# Designing a minibinder against a bacterial thermonuclease family protein

A phenylalanine on one of the target's helices is the landmark of this site, an aromatic ring in a patch of aliphatic side chains bordered by arginines and acidic residues. The target was a bacterial thermonuclease family protein, and the binder was a helical miniprotein of 82 residues. All structures and outcomes described here were computed, and none was measured in an assay.

Target sequence: MLKRFVVCLIALLAFTHPAGADFRSYAVVQDDASLLIRNTIVRLYGIYIPDPSLYCGRNLRPSFCGNRAAVALNFKIQGFVTCREMGSYNDGSISAVCWAGRSNFDDGVDLGAYLVREGLALAGPDAPFEYRALERIAQANGLGIWGFQVDSFRPAPRF

Starting binder: MSKEEKVKKAMKKMAKKYPKYMDKLSDKDIKELVELVLEGEPEDYQLFLALKLEKDVMSKAFKKFMKEFKEEMEEIEEDDDD

Co-folded model of the target and the binder:
């Protein structure tokens, strides 16, 4: 009886460590602002990157007709990122918090936070409070997508 | 002691512990912060602080300040009906 409780406790503790250790790797920014790392697609955790078609149409402002988040990530990333896996998807891609310039001497730049603060991404429903705060700051300052008058940057519910 | 007096006391405690952040708030800001703590949800006063202290939002020190600020105000809520 006591040995069964110990085995159950060990199995429970193993399942309660789902957040992986940090890993550092070379990353290639994809057109959709995901990161390609060693044949794995990494999606930045806690953010939603709106479809450029929501604010880029037939207007003469071409700077918003591409994926501005992907462009911004290319400028911010100097080849290597440090990531902490937050989850995985059935297609083999993962969700992660990723930093550029993270080292023992520098906390680096949280890339999801960076995009939200620049108005190039929205805080997702599961985002940490800091991402929601950064979204409100970007909105108050009219940055990125917040410089356009649209009804919503999030997809409308089908229901 | 009234809930408002307890909140003002907690503000003084936080100002003593975190002068880097609390000293950036004007007297008007402190009055509004007290109102938000008394009448709002935790997110309301957290967003107010984040907007006033924009440069610090992602720092580890500010994250610790925000966590402790919330804990201090929630402790008042738990004691209110004794």
């Amino acid at each position: 009886m006591l040995k069964r409780f110990v085995v159950c406790l060990i199995a429970l503790l193993a399942f309660t460590h789902p957040a992986g250790a940090d890993f550092r790797s070379y990353a290639v920014v994809q057109d959709d602002a995901s990161l390609l790392i060693r044949n794995t697609i990494v999606r930045l955790y806690g953010i939603y990157i709106p479809d450029p078609s929501l604010y880029c149409g037939r207007n003469l402002r071409p700077s918003f007709c591409g994926n501005r988040a992907a462009v911004a990530l290319n400028f911010k990333i100097q080849g290597f990122v440090t990531c902490r896996e937050m989850g995985s998807y059935n297609d083999g891609s993962i969700s992660a918090v990723c930093w550029a310039g993270r080292s023992n001497f520098d906390d680096g730049v949280d890339l999801g936070a960076y995009l939200v603060r620049e108005g190039l991404a929205l805080a997702g429903p599961d985002a940490p409070f800091e991402y929601r705060a950064l979204e409100r700051i970007a909105q108050a300052n009219g940055l990125g997508i917040w410089g356009f008058q649209v009804d919503s940057f999030r997809p409308a519910p089908r229901f | 002691m009234s809930k408002e007096e307890k909140v003002k006391k907690a503000m003084k405690k936080m100002a003593k512990k975190y002068p880097k952040y609390m000293d950036k708030l004007s007297d008007k800001d402190i009055k509004e912060l007290v109102e938000l703590v008394l009448e709002g949800e935790p997110e309301d006063y957290q967003l107010f602080l984040a907007l006033k202290l924009e440069k610090d939002v992602m720092s580890k020190a500010f994250k610790k300040f925000m966590k402790e600020f919330k804990e201090e105000m929630e402790e008042i809520e738990e004691d209110d009906d004794d």

Residues numbered above 100 belong to the target, including that phenylalanine, F129, and all lower numbers belong to the binder. The starting model met the target through the binder's helix 4, helix 5 and the loop between them. Each step was made on the best design so far, called the reference, and compared with it.

## Helix 4 and the adjoining loop

Step 1 made Q46N+E54H+M58Q. Q46, on helix 4, had rested against F129. In the loop, E54 had formed a salt bridge with R117 and touched I137, while M58 had lain against D110, A113, E130 and L134. Predicted binding was weaker, and the variant could not be placed reliably on the target. Histidine lacks the negative charge that pairs with R117, glutamine is more polar than methionine, and asparagine has less reach toward the ring. Any of these could have contributed.

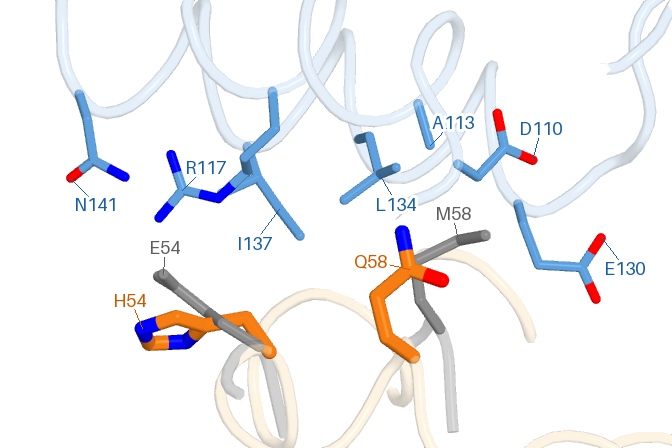
M58Q and E54H, laid onto the earlier pose near target D110, A113, R117, E130, L134 and I137, with old side chains gray, new ones orange and target residues blue. In every panel, a dashed line is a polar contact in that particular model; the text counts only contacts that most of the models share.

Step 2 tried L47I+A50I on helix 4. L47 had packed against F129, A133 and R136, and A50 had only grazed A133 and I137. The modelled interface deteriorated, leaving no dependable pose from which to read contacts. Isoleucine branches close to the backbone and is much larger than alanine, so the pair may have crowded the space between the helices.

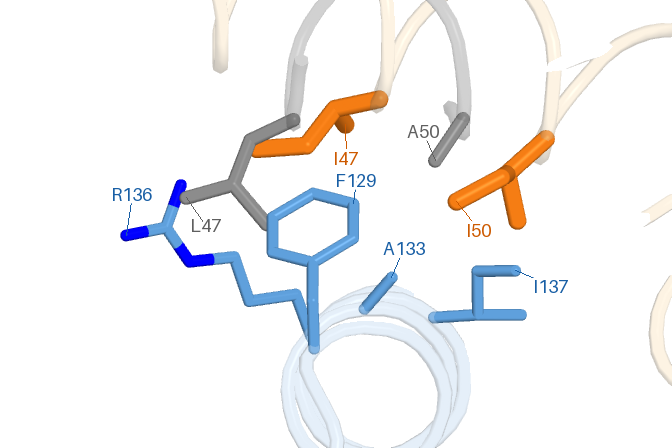
L47I and A50I beside target F129, A133, R136 and I137.

In step 3, M58L+K60R altered the loop methionine that reached A113 and L134, together with a helix 5 lysine. K60 had made a salt bridge with D107 while lying close to the like-charged R102. Predicted affinity decreased, and the binder's position became uncertain. Both changes preserved chemical class but altered shape. Leucine may have lacked methionine's flexible reach, or arginine may have fitted poorly near R102.

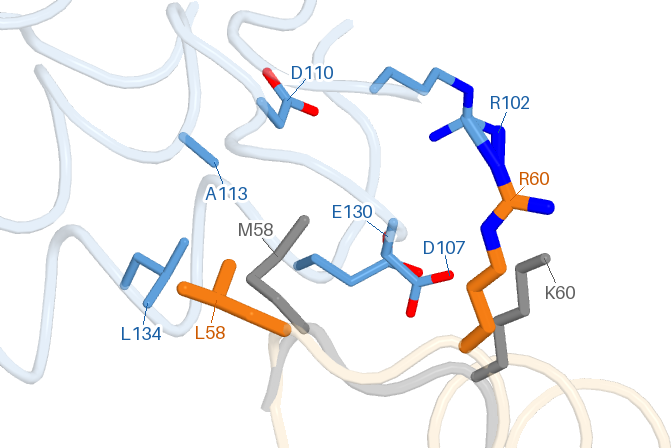
M58L and K60R with target R102, D107, D110, A113, E130 and L134.

Step 4, E54K+K60G, replaced the salt-bridge partners of R117 and D107. The result was weaker predicted binding, without a trustworthy pose. Lysine at 54 would face a positive arginine, and glycine at 60 would offer D107 no side chain while possibly loosening helix 5. The starting design remained the reference.

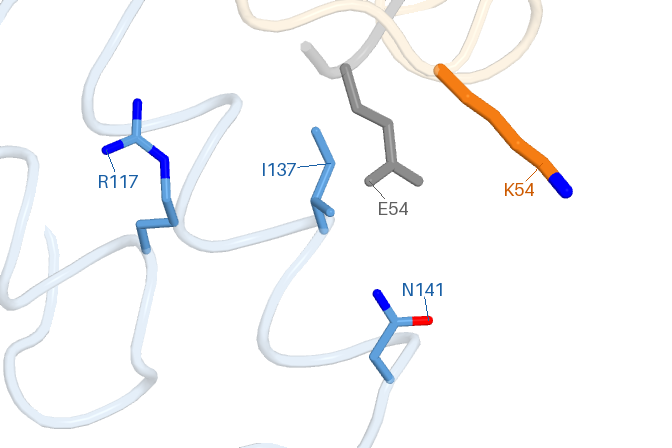
E54K near target R117, I137 and N141.

## The R132 edge and the binder's outer surface

Step 5 made the single change E43Q, at a helix 4 glutamate that had formed a salt bridge with R132. Predicted affinity decreased, and no arrangement of the complex was convincing. Glutamine is nearly the same size as glutamate but is neutral, which suggested that the charge itself mattered here.

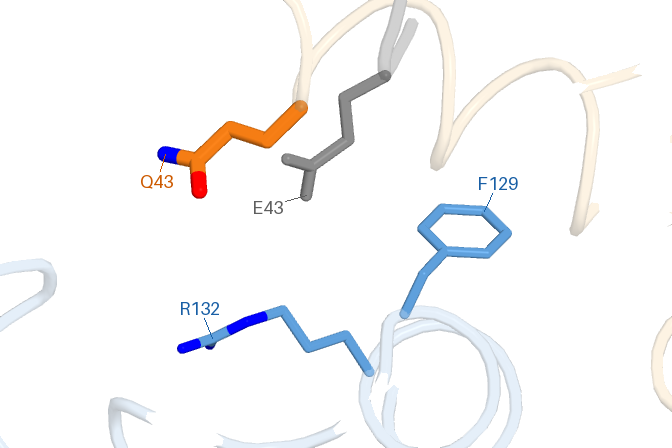
E43Q beside target R132 and F129.

Step 6 reversed two charges with E32K+K55D, on helix 3 and in the loop. Neither original residue had touched the target consistently. Predicted binding was stronger, and this variant became the reference. The new side chains also made no steady contact, but K60 no longer lay close to R102. Relief of that repulsion may have helped, although it could not be assigned to either change.

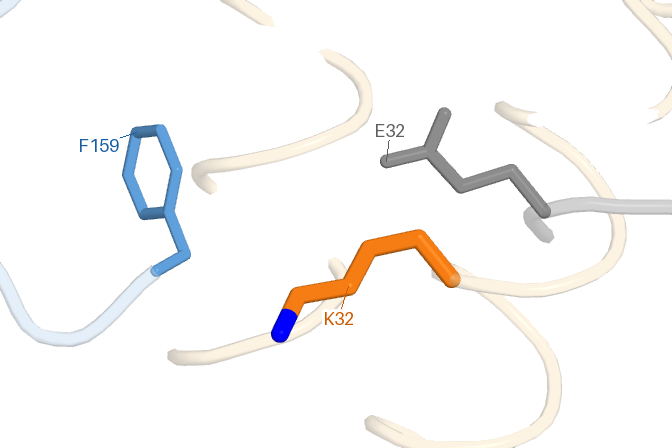
E32K with target F159.

## The nonpolar patch from F129 to I137

Step 7 tested L51F on helix 4, where the leucine was now packed against R136 and I137. The modelled interface deteriorated and had no well-defined pose. A rigid aromatic ring was probably too bulky, or differently shaped from what this spot could accommodate, even though it kept the position hydrophobic.

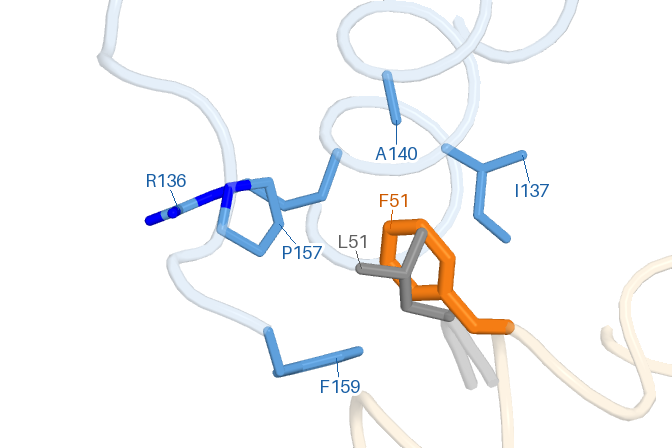
L51F among target R136, I137, A140, P157 and F159.

Step 8 introduced Q46K, replacing the glutamine that lay on F129. Predicted affinity increased, and the change was carried forward. K46 still packed against F129, with no new partner to explain the gain. Lysine's run of methylene groups can cover an aromatic surface, and its positive tip can interact favorably with a ring, so either feature might have contributed.

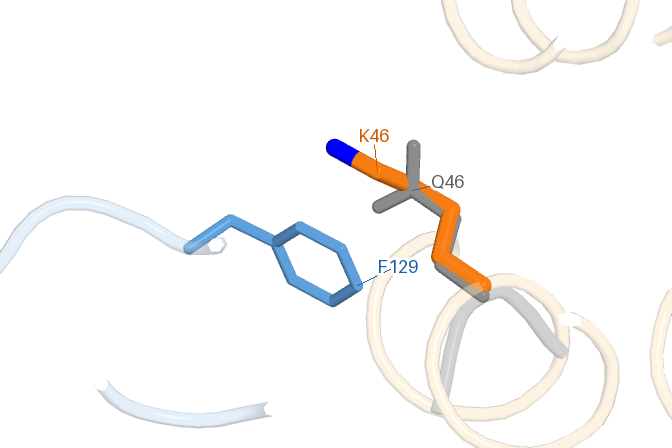
Q46K against target F129.

Step 9 combined K46I+L47D+L51T along helix 4. The outgoing residues had covered F129, A133, R136 and I137 between them. Predicted binding was far weaker, and the model gave no reliable placement. Aspartate at 47 would put a charge against a largely nonpolar surface, threonine at 51 would cover less of I137, and isoleucine at 46 would give up lysine's reach and charge. Their separate effects were unresolved.

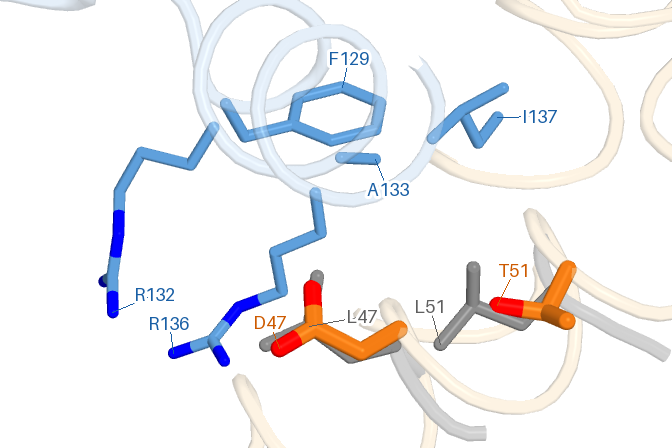
L47D and L51T facing target F129, R132, A133, R136 and I137.

## The interface rim and the supporting helices

Step 10 made E43D+K63R. E43 had both packed against R132 and paired with its charge, while K63, on helix 5, had leaned on E130. Predicted affinity decreased sharply, with the pose left in doubt. Both charges were retained, pointing to geometry as a possible cause: aspartate is a methylene shorter than glutamate, and arginine has a broader tip than lysine.

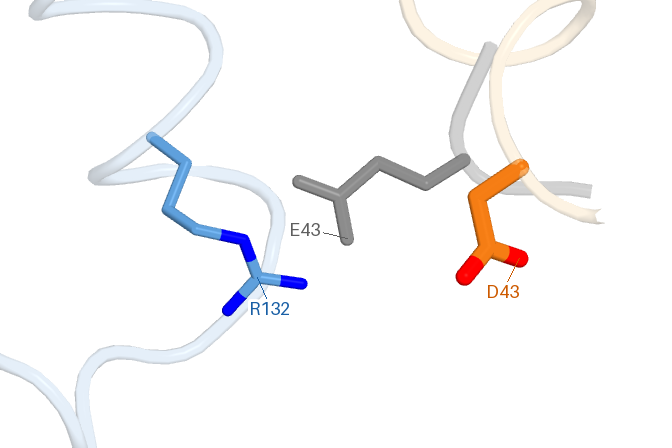
E43D, laid onto the earlier pose beside target R132.

Step 11 brought in M11I+L53N+K70Q, on helix 1, in the loop and on helix 5, respectively. None of the old residues had held a steady contact with the target. The modelled interface improved greatly, and all three changes entered the reference.

The replacements made no steady contact either. However, E54 regained its salt bridge with R117 and its packing on I137, which had lapsed since the starting model, and added a hydrogen bond to N141. Asparagine at neighboring position 53 might have favored a loop shape that presented E54 better, but no variant separated it from the other two changes.

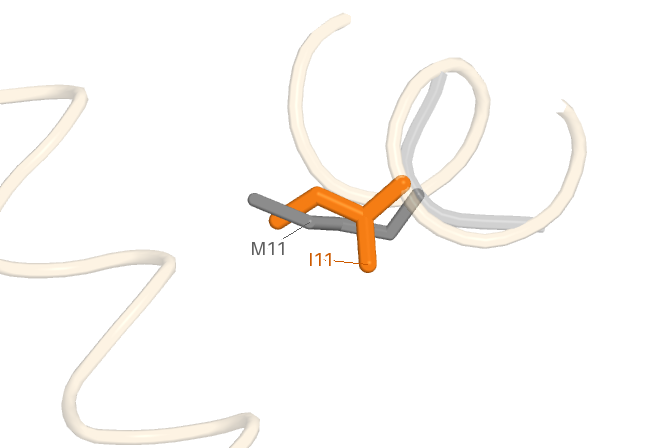
M11I, with the old binder laid onto the new pose and no target residue near enough to be drawn.

## Helix 4 opposite R132 and F129

Step 12 applied E43D+K46F to the residues that had paired with R132 and rested on F129. The modelled interface deteriorated severely, and new contacts could not be read with confidence. Phenylalanine at 46 could in principle have stacked on F129, but any such benefit was not apparent alongside the shorter acid at 43.

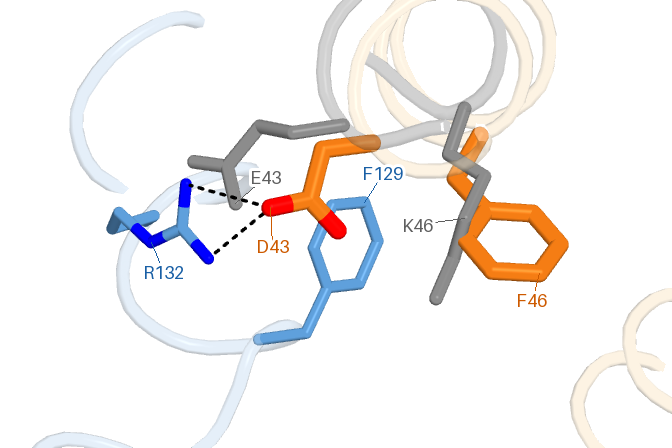
E43D and K46F opposite target R132 and F129.

Step 13 tested E43T alone, again at the salt-bridge partner of R132. Predicted binding was much weaker, and the binder found no dependable position. Threonine can form hydrogen bonds, but it is short and uncharged, and it probably could not substitute for the ion pair.

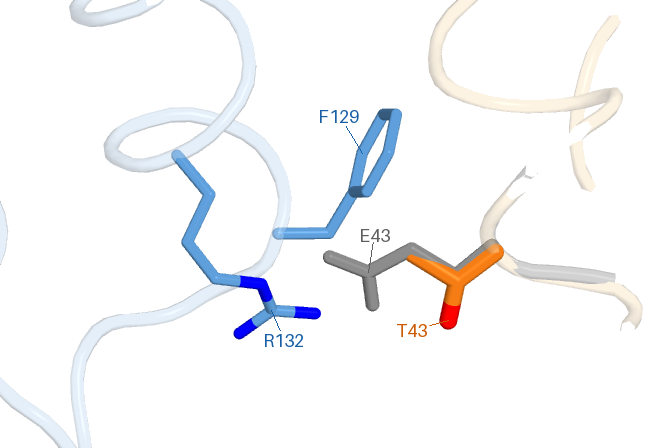
E43T, laid onto the earlier pose near target R132 and F129.

Step 14 paired E43W+E78A, replacing the glutamate at R132 and a helix 5 glutamate with no consistent target contact. There was a large decrease in predicted affinity, and the pose was unresolved. Tryptophan can stack with arginine but offers no countercharge. Given the single changes at 43, it was the likelier cause, although E78A was not tested separately.

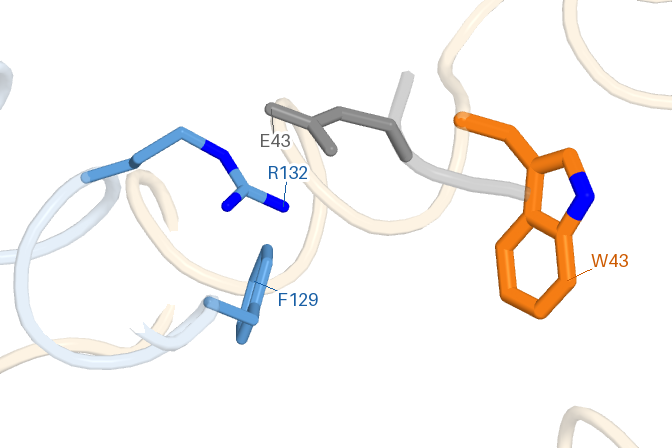
E43W, laid onto the earlier pose with target R132 and F129.

Step 15 made E43D+A50G+E78V. E43 had bridged to R132, A50 had by now settled against F129, and E78 had made no lasting contact. Predicted binding was again far weaker, with no credible placement. Glycine would remove a small packing surface and could destabilize helix 4. E43D had fared badly in every combination tried, consistent with insufficient reach, but it was never isolated.

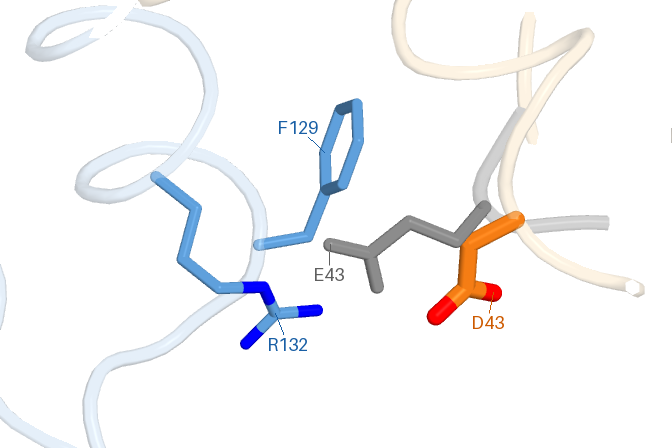
E43D, laid onto the earlier pose facing target R132 and F129.

Step 16 put E43I opposite R132, in place of the salt-bridging glutamate. The modelled interface deteriorated markedly and yielded no reliable pose. As with glutamine and threonine, the simplest inference was that a neutral side chain left the arginine without its partner.

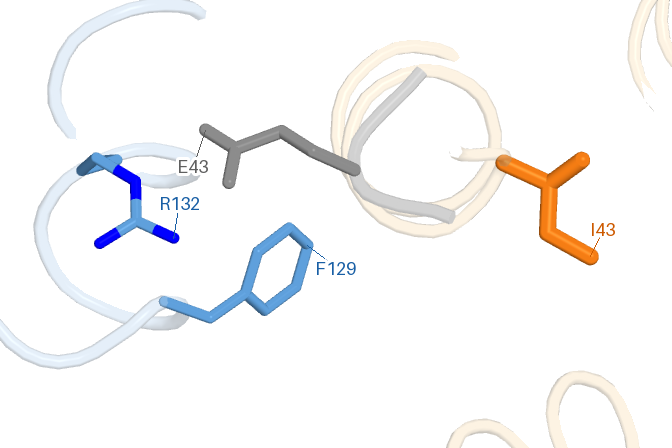
E43I, laid onto the earlier pose next to target R132 and F129.

## What this target wants from a binder

The best design was the reference established in step 11, carrying M11I+E32K+Q46K+L53N+K55D+K70Q. Its predicted binding was far stronger than that of the start, and its interface was modelled with confidence.

Final binder: MSKEEKVKKAIKKMAKKYPKYMDKLSDKDIKKLVELVLEGEPEDYKLFLALKNEDDVMSKAFKKFMKEFQEEMEEIEEDDDD

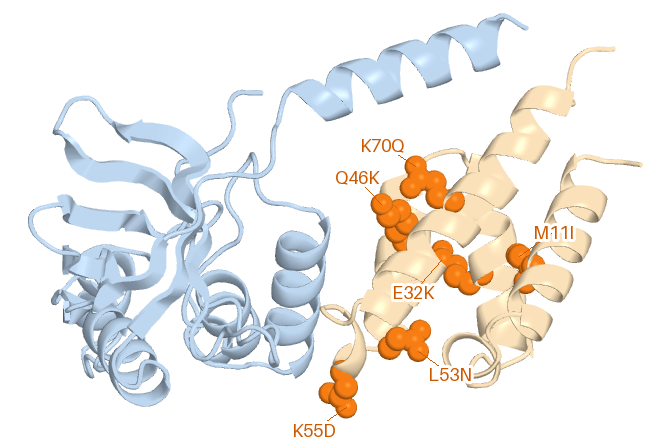
The whole final complex, with the target pale blue, the binder pale orange and side chains that differ from the start shown as orange spheres.

The predictions favored a mostly nonpolar center. Binder K46, L47, A50 and M66 gathered around target F129, with L47 extending to A133 and R136, and L51 covering R136 and I137. V57 and M58 lay against E130 and L134, M58 also reached D110 and A113, and K63 rested on E130. Lysine was preferred to glutamine at 46, and leucine to phenylalanine at 51. Support for keeping leucine at 47, alanine at 50 and methionine at 58 came only from combined changes.

Around that center, the models favored complementary charges: glutamate at 43 for R132, glutamate at 54 for R117 and N141, and lysine at 60 for D107. The evidence was clearest at 43, where no replacement tried was part of an improvement. The predictions argued against neutralizing that position or enlarging 51, and more tentatively against shortening the acid at 43, disrupting the other salt bridges or placing polar groups on the nonpolar patch. They also favored attention to residues outside the contact surface, since the largest computed gain came from changes there and coincided with better engagement of E54.